Interviewer: The target is a copper chaperone from a Chloroflexota bacterium: MWSKTFKVVDICCNNCVQIVKYQVGQVDGVTGVEVDVRTKKVTVQWRTPATWQQIGSRLEESGYPPGPELL

The starting minibinder is: SRRRIMSIILEILNAARALKQTRDPVLRADYRMAIRNAARRLLRALEEAGMSERAQERARELMEAARGLETDEGISRAQRAARRVRRQVESE

Designer: Every structure and every effect on binding here is a computed prediction, not a measurement.

Interviewer: The first trial is R41L. Is it predicted to bind worse than the starting design, our baseline?

Designer: Yes, worse. The binder's Arg41, on helix 2, lies against the target's Asp10 and Tyr64 and hydrogen bonds to Tyr64 and the Gly63 backbone. With leucine, the binder has no reliable placement. A shorter, nonpolar side chain cannot make those bonds, which probably explains the loss.

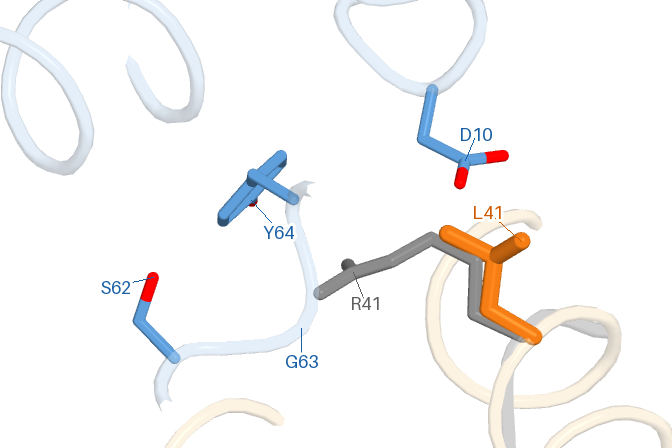
R41L laid onto the earlier design's pose, with the old side chain gray, the new one orange, and target Asp10, Ser62, Gly63 and Tyr64 blue. The close-ups each come from a single predicted structure, whose polar contacts are dashed; a bond that most other predictions lack is treated as absent in the text.

Interviewer: Does S7E+R44K raise, lower or preserve binding?

Designer: It lowers predicted binding. The binder's Ser7, on helix 1, only grazes target Glu61 and Ser62, while Arg44 on helix 2 forms a salt bridge with target Asp10. The variant's position is uncertain. Glutamate may repel Glu61, or lysine may bridge less well, but the two effects cannot be separated.

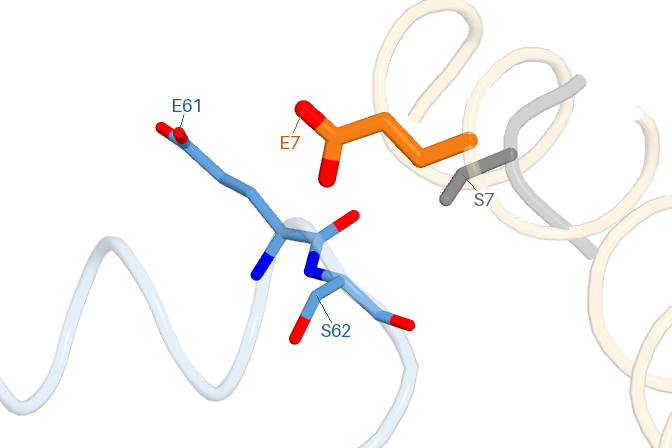
S7E beside target Glu61 and Ser62.

Interviewer: Would S7A strengthen the binder's grip?

Designer: Yes, the modelled grip is stronger. Where serine hardly met the target, alanine rests against its Ser62. This suggests that the spot suits a nonpolar surface better than a hydroxyl. S7A joins the baseline.

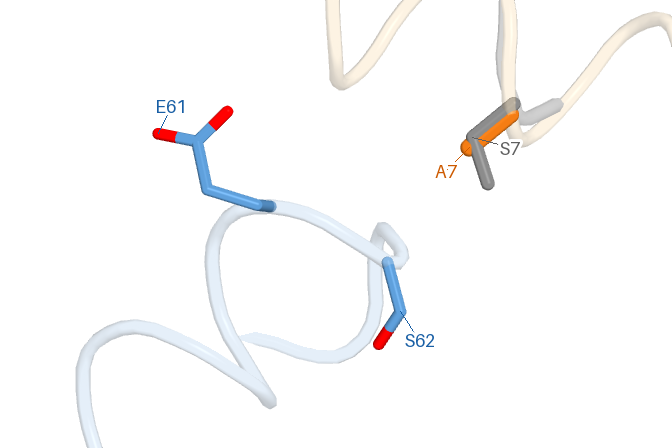
S7A beside target Glu61 and Ser62.

Interviewer: Does N37I favor or disfavor binding?

Designer: It is predicted to disfavor binding strongly. In the baseline, Asn37 on helix 2 touches target Cys12 and hydrogen bonds to the backbone of target Asp10. With isoleucine, no convincing complex emerges. Its branched hydrocarbon side chain cannot replace the amide's hydrogen bond, a likely cause of the drop.

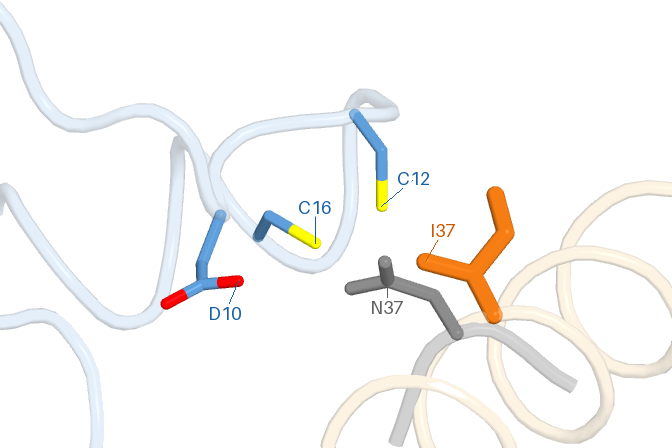
N37I near target Asp10, Cys12 and Cys16.

Interviewer: Is A7F+A34S better, worse or the same as the baseline?

Designer: Far better, by prediction. The binder's Phe7 keeps the contact with target Ser62 and also reaches Gln23. On helix 2, Ser34 sits against target Asn15 as alanine did, but adds a hydrogen bond to it. Both the broad ring and the small hydroxyl could help, and this trial cannot divide the credit. Both mutations are carried forward.

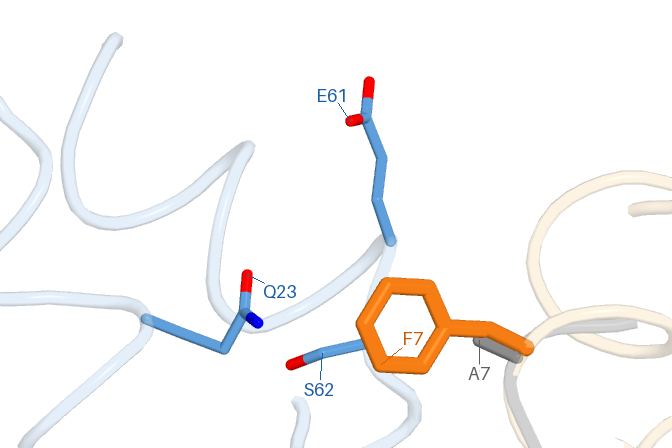
A7F with target Gln23, Glu61 and Ser62.

Interviewer: Is F7M+E11K worse at binding than this new baseline?

Designer: Yes, it is computed to be much worse. The binder's Glu11, on helix 1, lies against target Ile19 and Tyr64 and hydrogen bonds to the tyrosine. Lysine reverses its charge and cannot accept that bond, while methionine removes the ring that met target Gln23 and Ser62. Either could hurt, and the variant is too uncertainly placed to reveal new contacts.

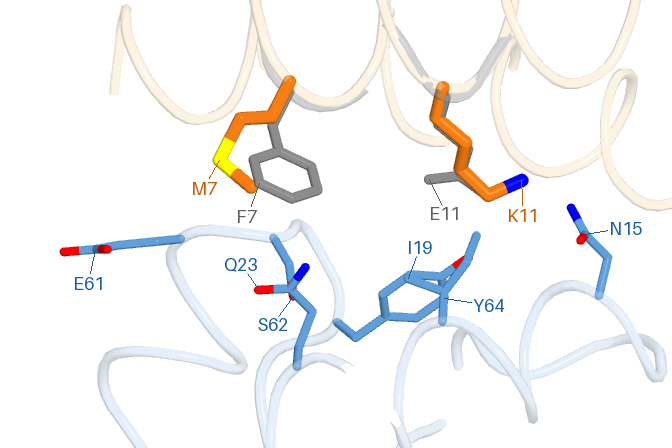
E11K and F7M laid onto the earlier design's pose, with target Asn15, Ile19, Gln23, Glu61, Ser62 and Tyr64.

Interviewer: Does M33L+A65V raise, lower or preserve binding?

Designer: It preserves predicted binding. On helix 2, Leu33 covers target Cys12 and Cys13 as methionine did, so either hydrophobic side chain seems adequate. Binder position 65, on helix 3, has no lasting target contact as alanine or valine. The baseline stays.

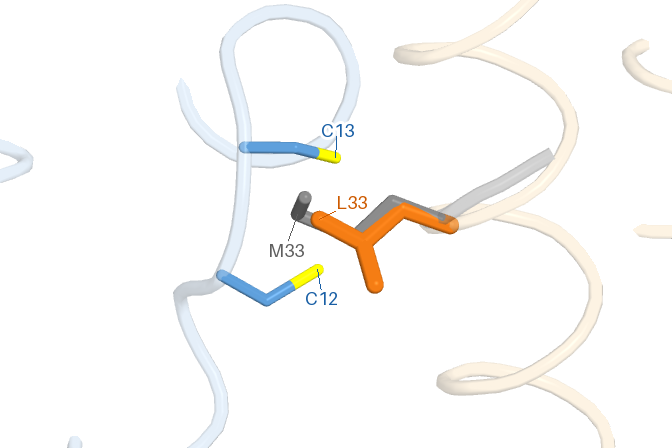
M33L beside target Cys12 and Cys13.

Interviewer: Would R36Q tighten the grip?

Designer: No, modelled binding stays roughly where it was. Position 36 is on the binder's helix 2, but neither arginine nor glutamine engages the target consistently, which may be why losing the charge matters little. The mutation is not kept.

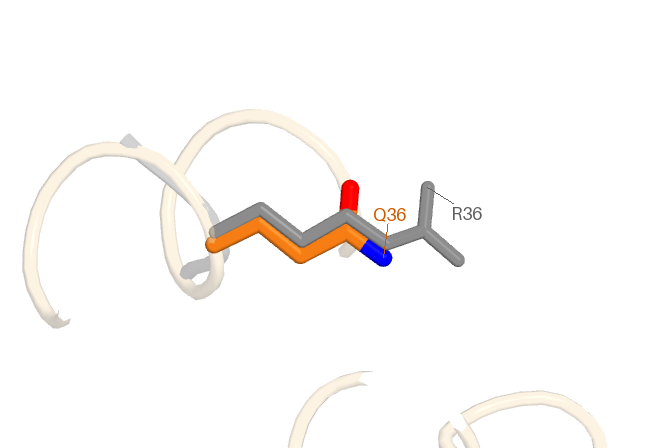
R36Q, with no target residue close enough to be drawn.

Interviewer: Does L27E favor or disfavor binding?

Designer: Neither, according to the prediction. It puts a charge in place of a hydrophobic side chain on helix 2, but neither residue holds a contact with the target. The baseline keeps Leu27.

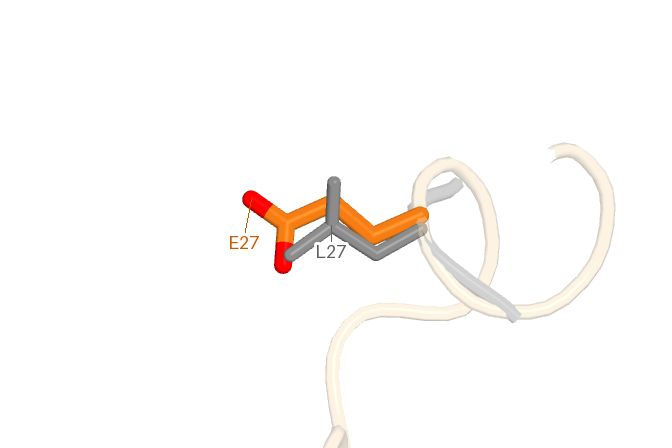
L27E, with no target residue near enough to show.

Interviewer: Is S34N better, worse or the same for binding?

Designer: Far worse, as computed. The binder's Asn34 still touches and hydrogen bonds to target Asn15, and now meets Cys13. Elsewhere, binder Phe7 loses target Gln23, while binder Arg3 settles against target Glu61. The larger side chain may be nudging the binder out of position, so keeping a hydrogen bond appears insufficient.

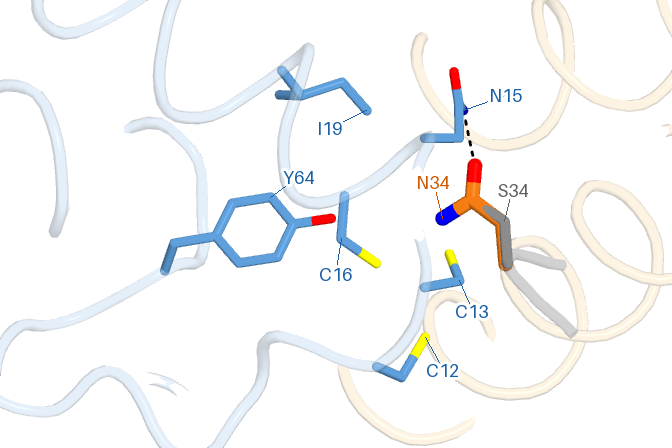
S34N among target Cys12, Cys13, Asn15, Cys16, Ile19 and Tyr64.

Interviewer: Does F7S+N37R bind worse than the baseline?

Designer: Yes, it is expected to bind much worse. Serine gives up the ring that reached target Gln23 and Ser62. Arginine puts a long, charged chain where the binder's compact Asn37 met target Cys12 and bonded to the Asp10 backbone. No dependable arrangement is found, and either mutation could be responsible.

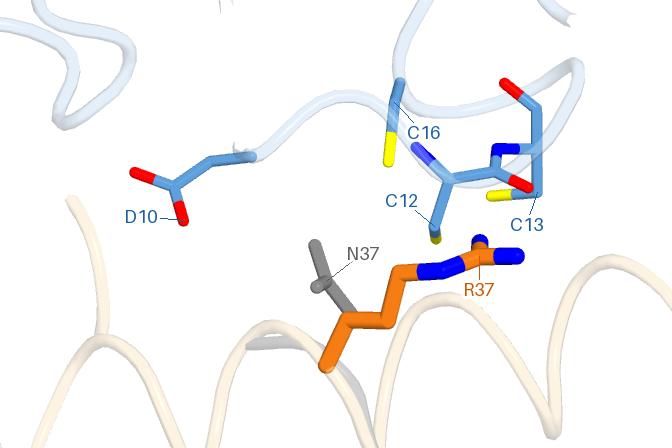
N37R laid onto the earlier design's pose, with target Asp10, Cys12, Cys13 and Cys16.

Interviewer: Does S34H raise, lower or preserve binding?

Designer: It lowers predicted binding sharply. The binder's His34 touches target Cys13, Asn15 and Cys16, but lacks serine's hydrogen bond to Asn15. Nearby, binder Asp30 loses its contacts with target Cys13 and Asn14, including a bond to the Asn14 backbone. As with asparagine, extra bulk here seems to disturb contacts elsewhere.

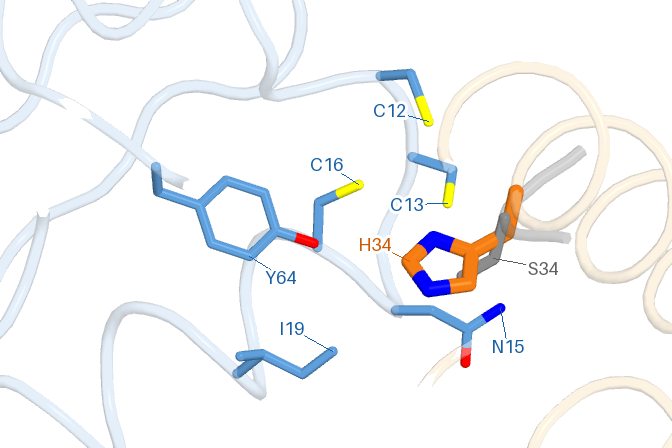
S34H among target Cys12, Cys13, Asn15, Cys16, Ile19 and Tyr64.

Interviewer: Would N37Y strengthen the hold on the target?

Designer: No, the modelled hold is far weaker. The binder's Tyr37 still lies against target Cys12, but the hydrogen bond to the Asp10 backbone is gone. Together with the isoleucine and arginine variants, this suggests that the site needs a short polar group able to meet that backbone.

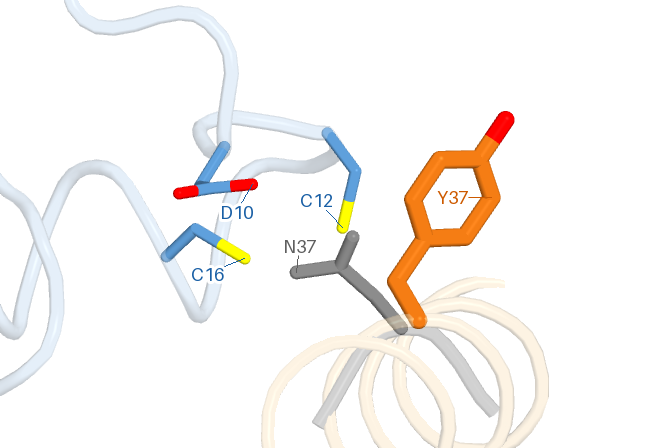
N37Y near target Asp10, Cys12 and Cys16.

Interviewer: Does E11D+M33E favor or disfavor binding?

Designer: It heavily disfavors binding in the prediction. The binder's shorter Asp11 keeps target Ile19 but loses both the packing and the bond with Tyr64. Its Glu33 only brushes target Cys12 and Cys13, which methionine covered. Binder Phe7 also trades target Gln23 for Glu61, and binder Arg4 loses its hydrogen bond to the target's Glu60 backbone. Lost reach and a charge beside the cysteines are both plausible causes.

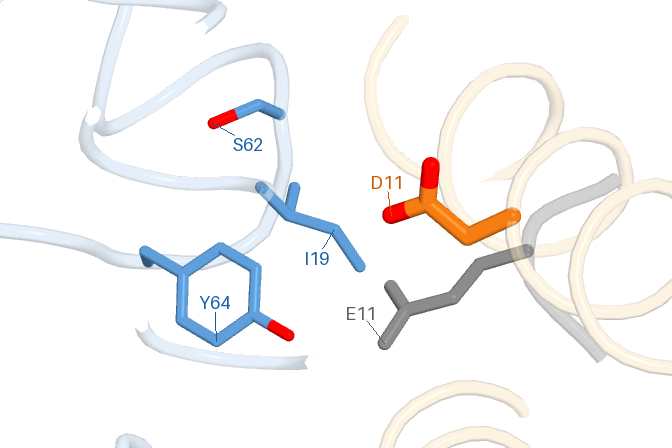
E11D with target Ile19, Ser62 and Tyr64.

Interviewer: Is R3E+R40M better, worse or the same as the baseline?

Designer: Its computed binding is worse. On helix 1, Arg3 only skims target Glu61, and glutamate brings a like charge close to that acid. On helix 2, Arg40 formed a salt bridge with target Asp10 in the starting design, but has no stable contact in this baseline, and neither does methionine. Repulsion is a reasonable explanation, though R3E is not tested alone.

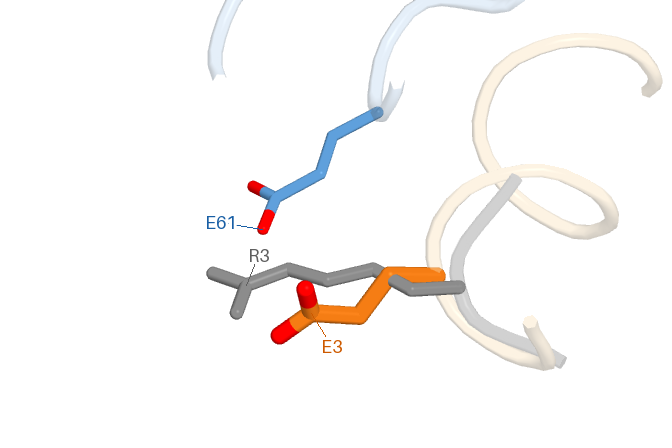
R3E beside target Glu61.

Interviewer: Is Y31W+R40Q worse at binding than the baseline?

Designer: Yes, it is predicted to be far worse. On helix 2, Trp31 leans on target Asn15 as tyrosine did, but neighboring Asp30 loses its contact with target Cys13 and its bond to the Asn15 backbone. Binder position 40 makes no persistent contact either way. The larger ring may unsettle its neighbor, though this pair alone cannot establish that.

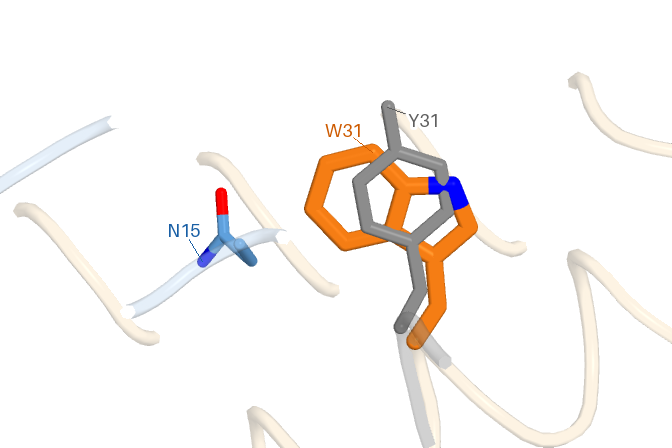
Y31W beside target Asn15.

Interviewer: Does Y31W alone raise, lower or preserve binding?

Designer: It lowers modelled binding. The binder's Trp31 again touches target Asn15, while its Asp30 loses packing against target Cys13 and Asn14 and the bond to the Asn15 backbone. Tryptophan therefore seems enough to disturb Asp30. The drop is larger when R40Q accompanies it, a difference the contacts do not explain.

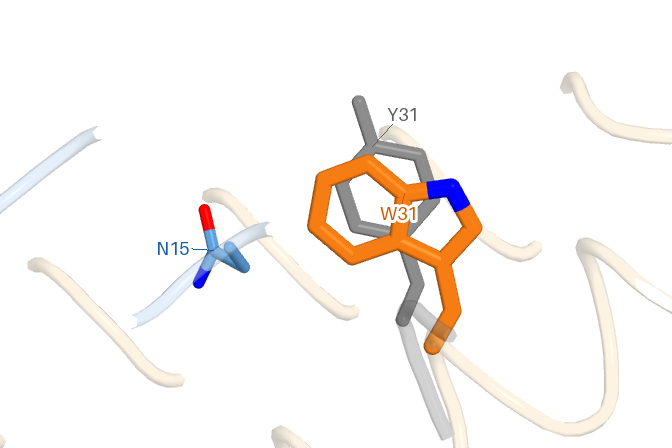
Y31W with target Asn15.

Interviewer: Would S34A+E57R strengthen the grip?

Designer: No, the predicted grip weakens greatly. The binder's Ala34 still touches target Asn15 but has no hydroxyl to bond with it. Position 57, on helix 3, has no regular target contact before or after. The missing bond is the likelier cause, although an indirect effect of the charge reversal cannot be excluded.

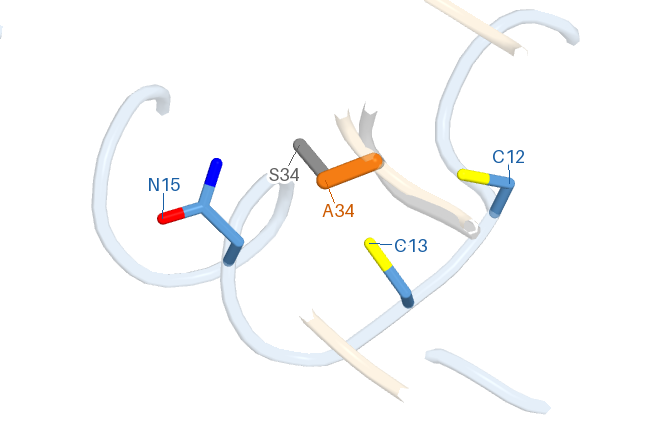
S34A near target Cys12, Cys13 and Asn15.

Interviewer: Which design is best overall?

Designer: The one carrying S7F+A34S relative to the start, with far better predicted binding and a confidently modelled interface: SRRRIMFIILEILNAARALKQTRDPVLRADYRMSIRNAARRLLRALEEAGMSERAQERARELMEAARGLETDEGISRAQRAARRVRRQVESE

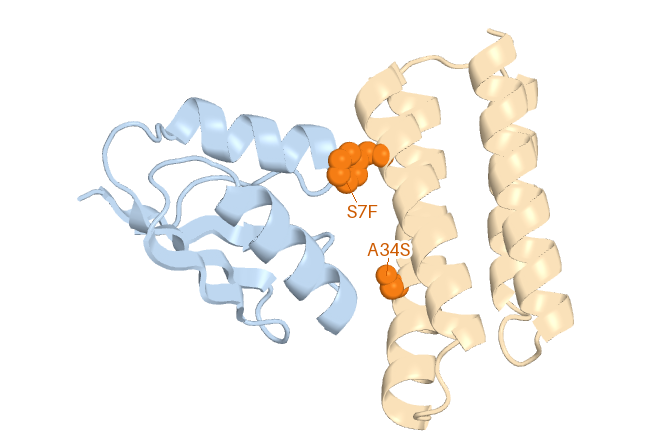
The whole final complex, with the target pale blue, the binder pale orange, and side chains that differ from the start as orange spheres.

Interviewer: What does this target want from a binder?

Designer: The predictions favor two helices sharing the work. On helix 1, they favor phenylalanine at 7 against target Gln23 and Ser62, and glutamate at 11, long enough to lie along target Ile19 and bond to Tyr64. Both preferences come from paired mutations. Binder Arg4 and Ile8, never varied, rest on target Gly63, with Arg4 also bonding to the Glu60 backbone.

On helix 2, they favor closely fitted polar groups: serine at 34 for target Asn15, asparagine at 37 for the target's Asp10 backbone, and arginine at 41 for target Gly63 and Tyr64. Binder Arg44 pairs with target Asp10, and binder Asp30 bonds to the backbone of target Asn14 and Asn15, with tyrosine preferred beside it at 31. Methionine or leucine at 33 suits the target's Cys12 and Cys13.

The predictions argue against extra bulk at binder positions 31 and 34 and against replacing Asn37 or Arg41. Less certainly, they discourage acidic side chains facing the target's Glu61 or its cysteines.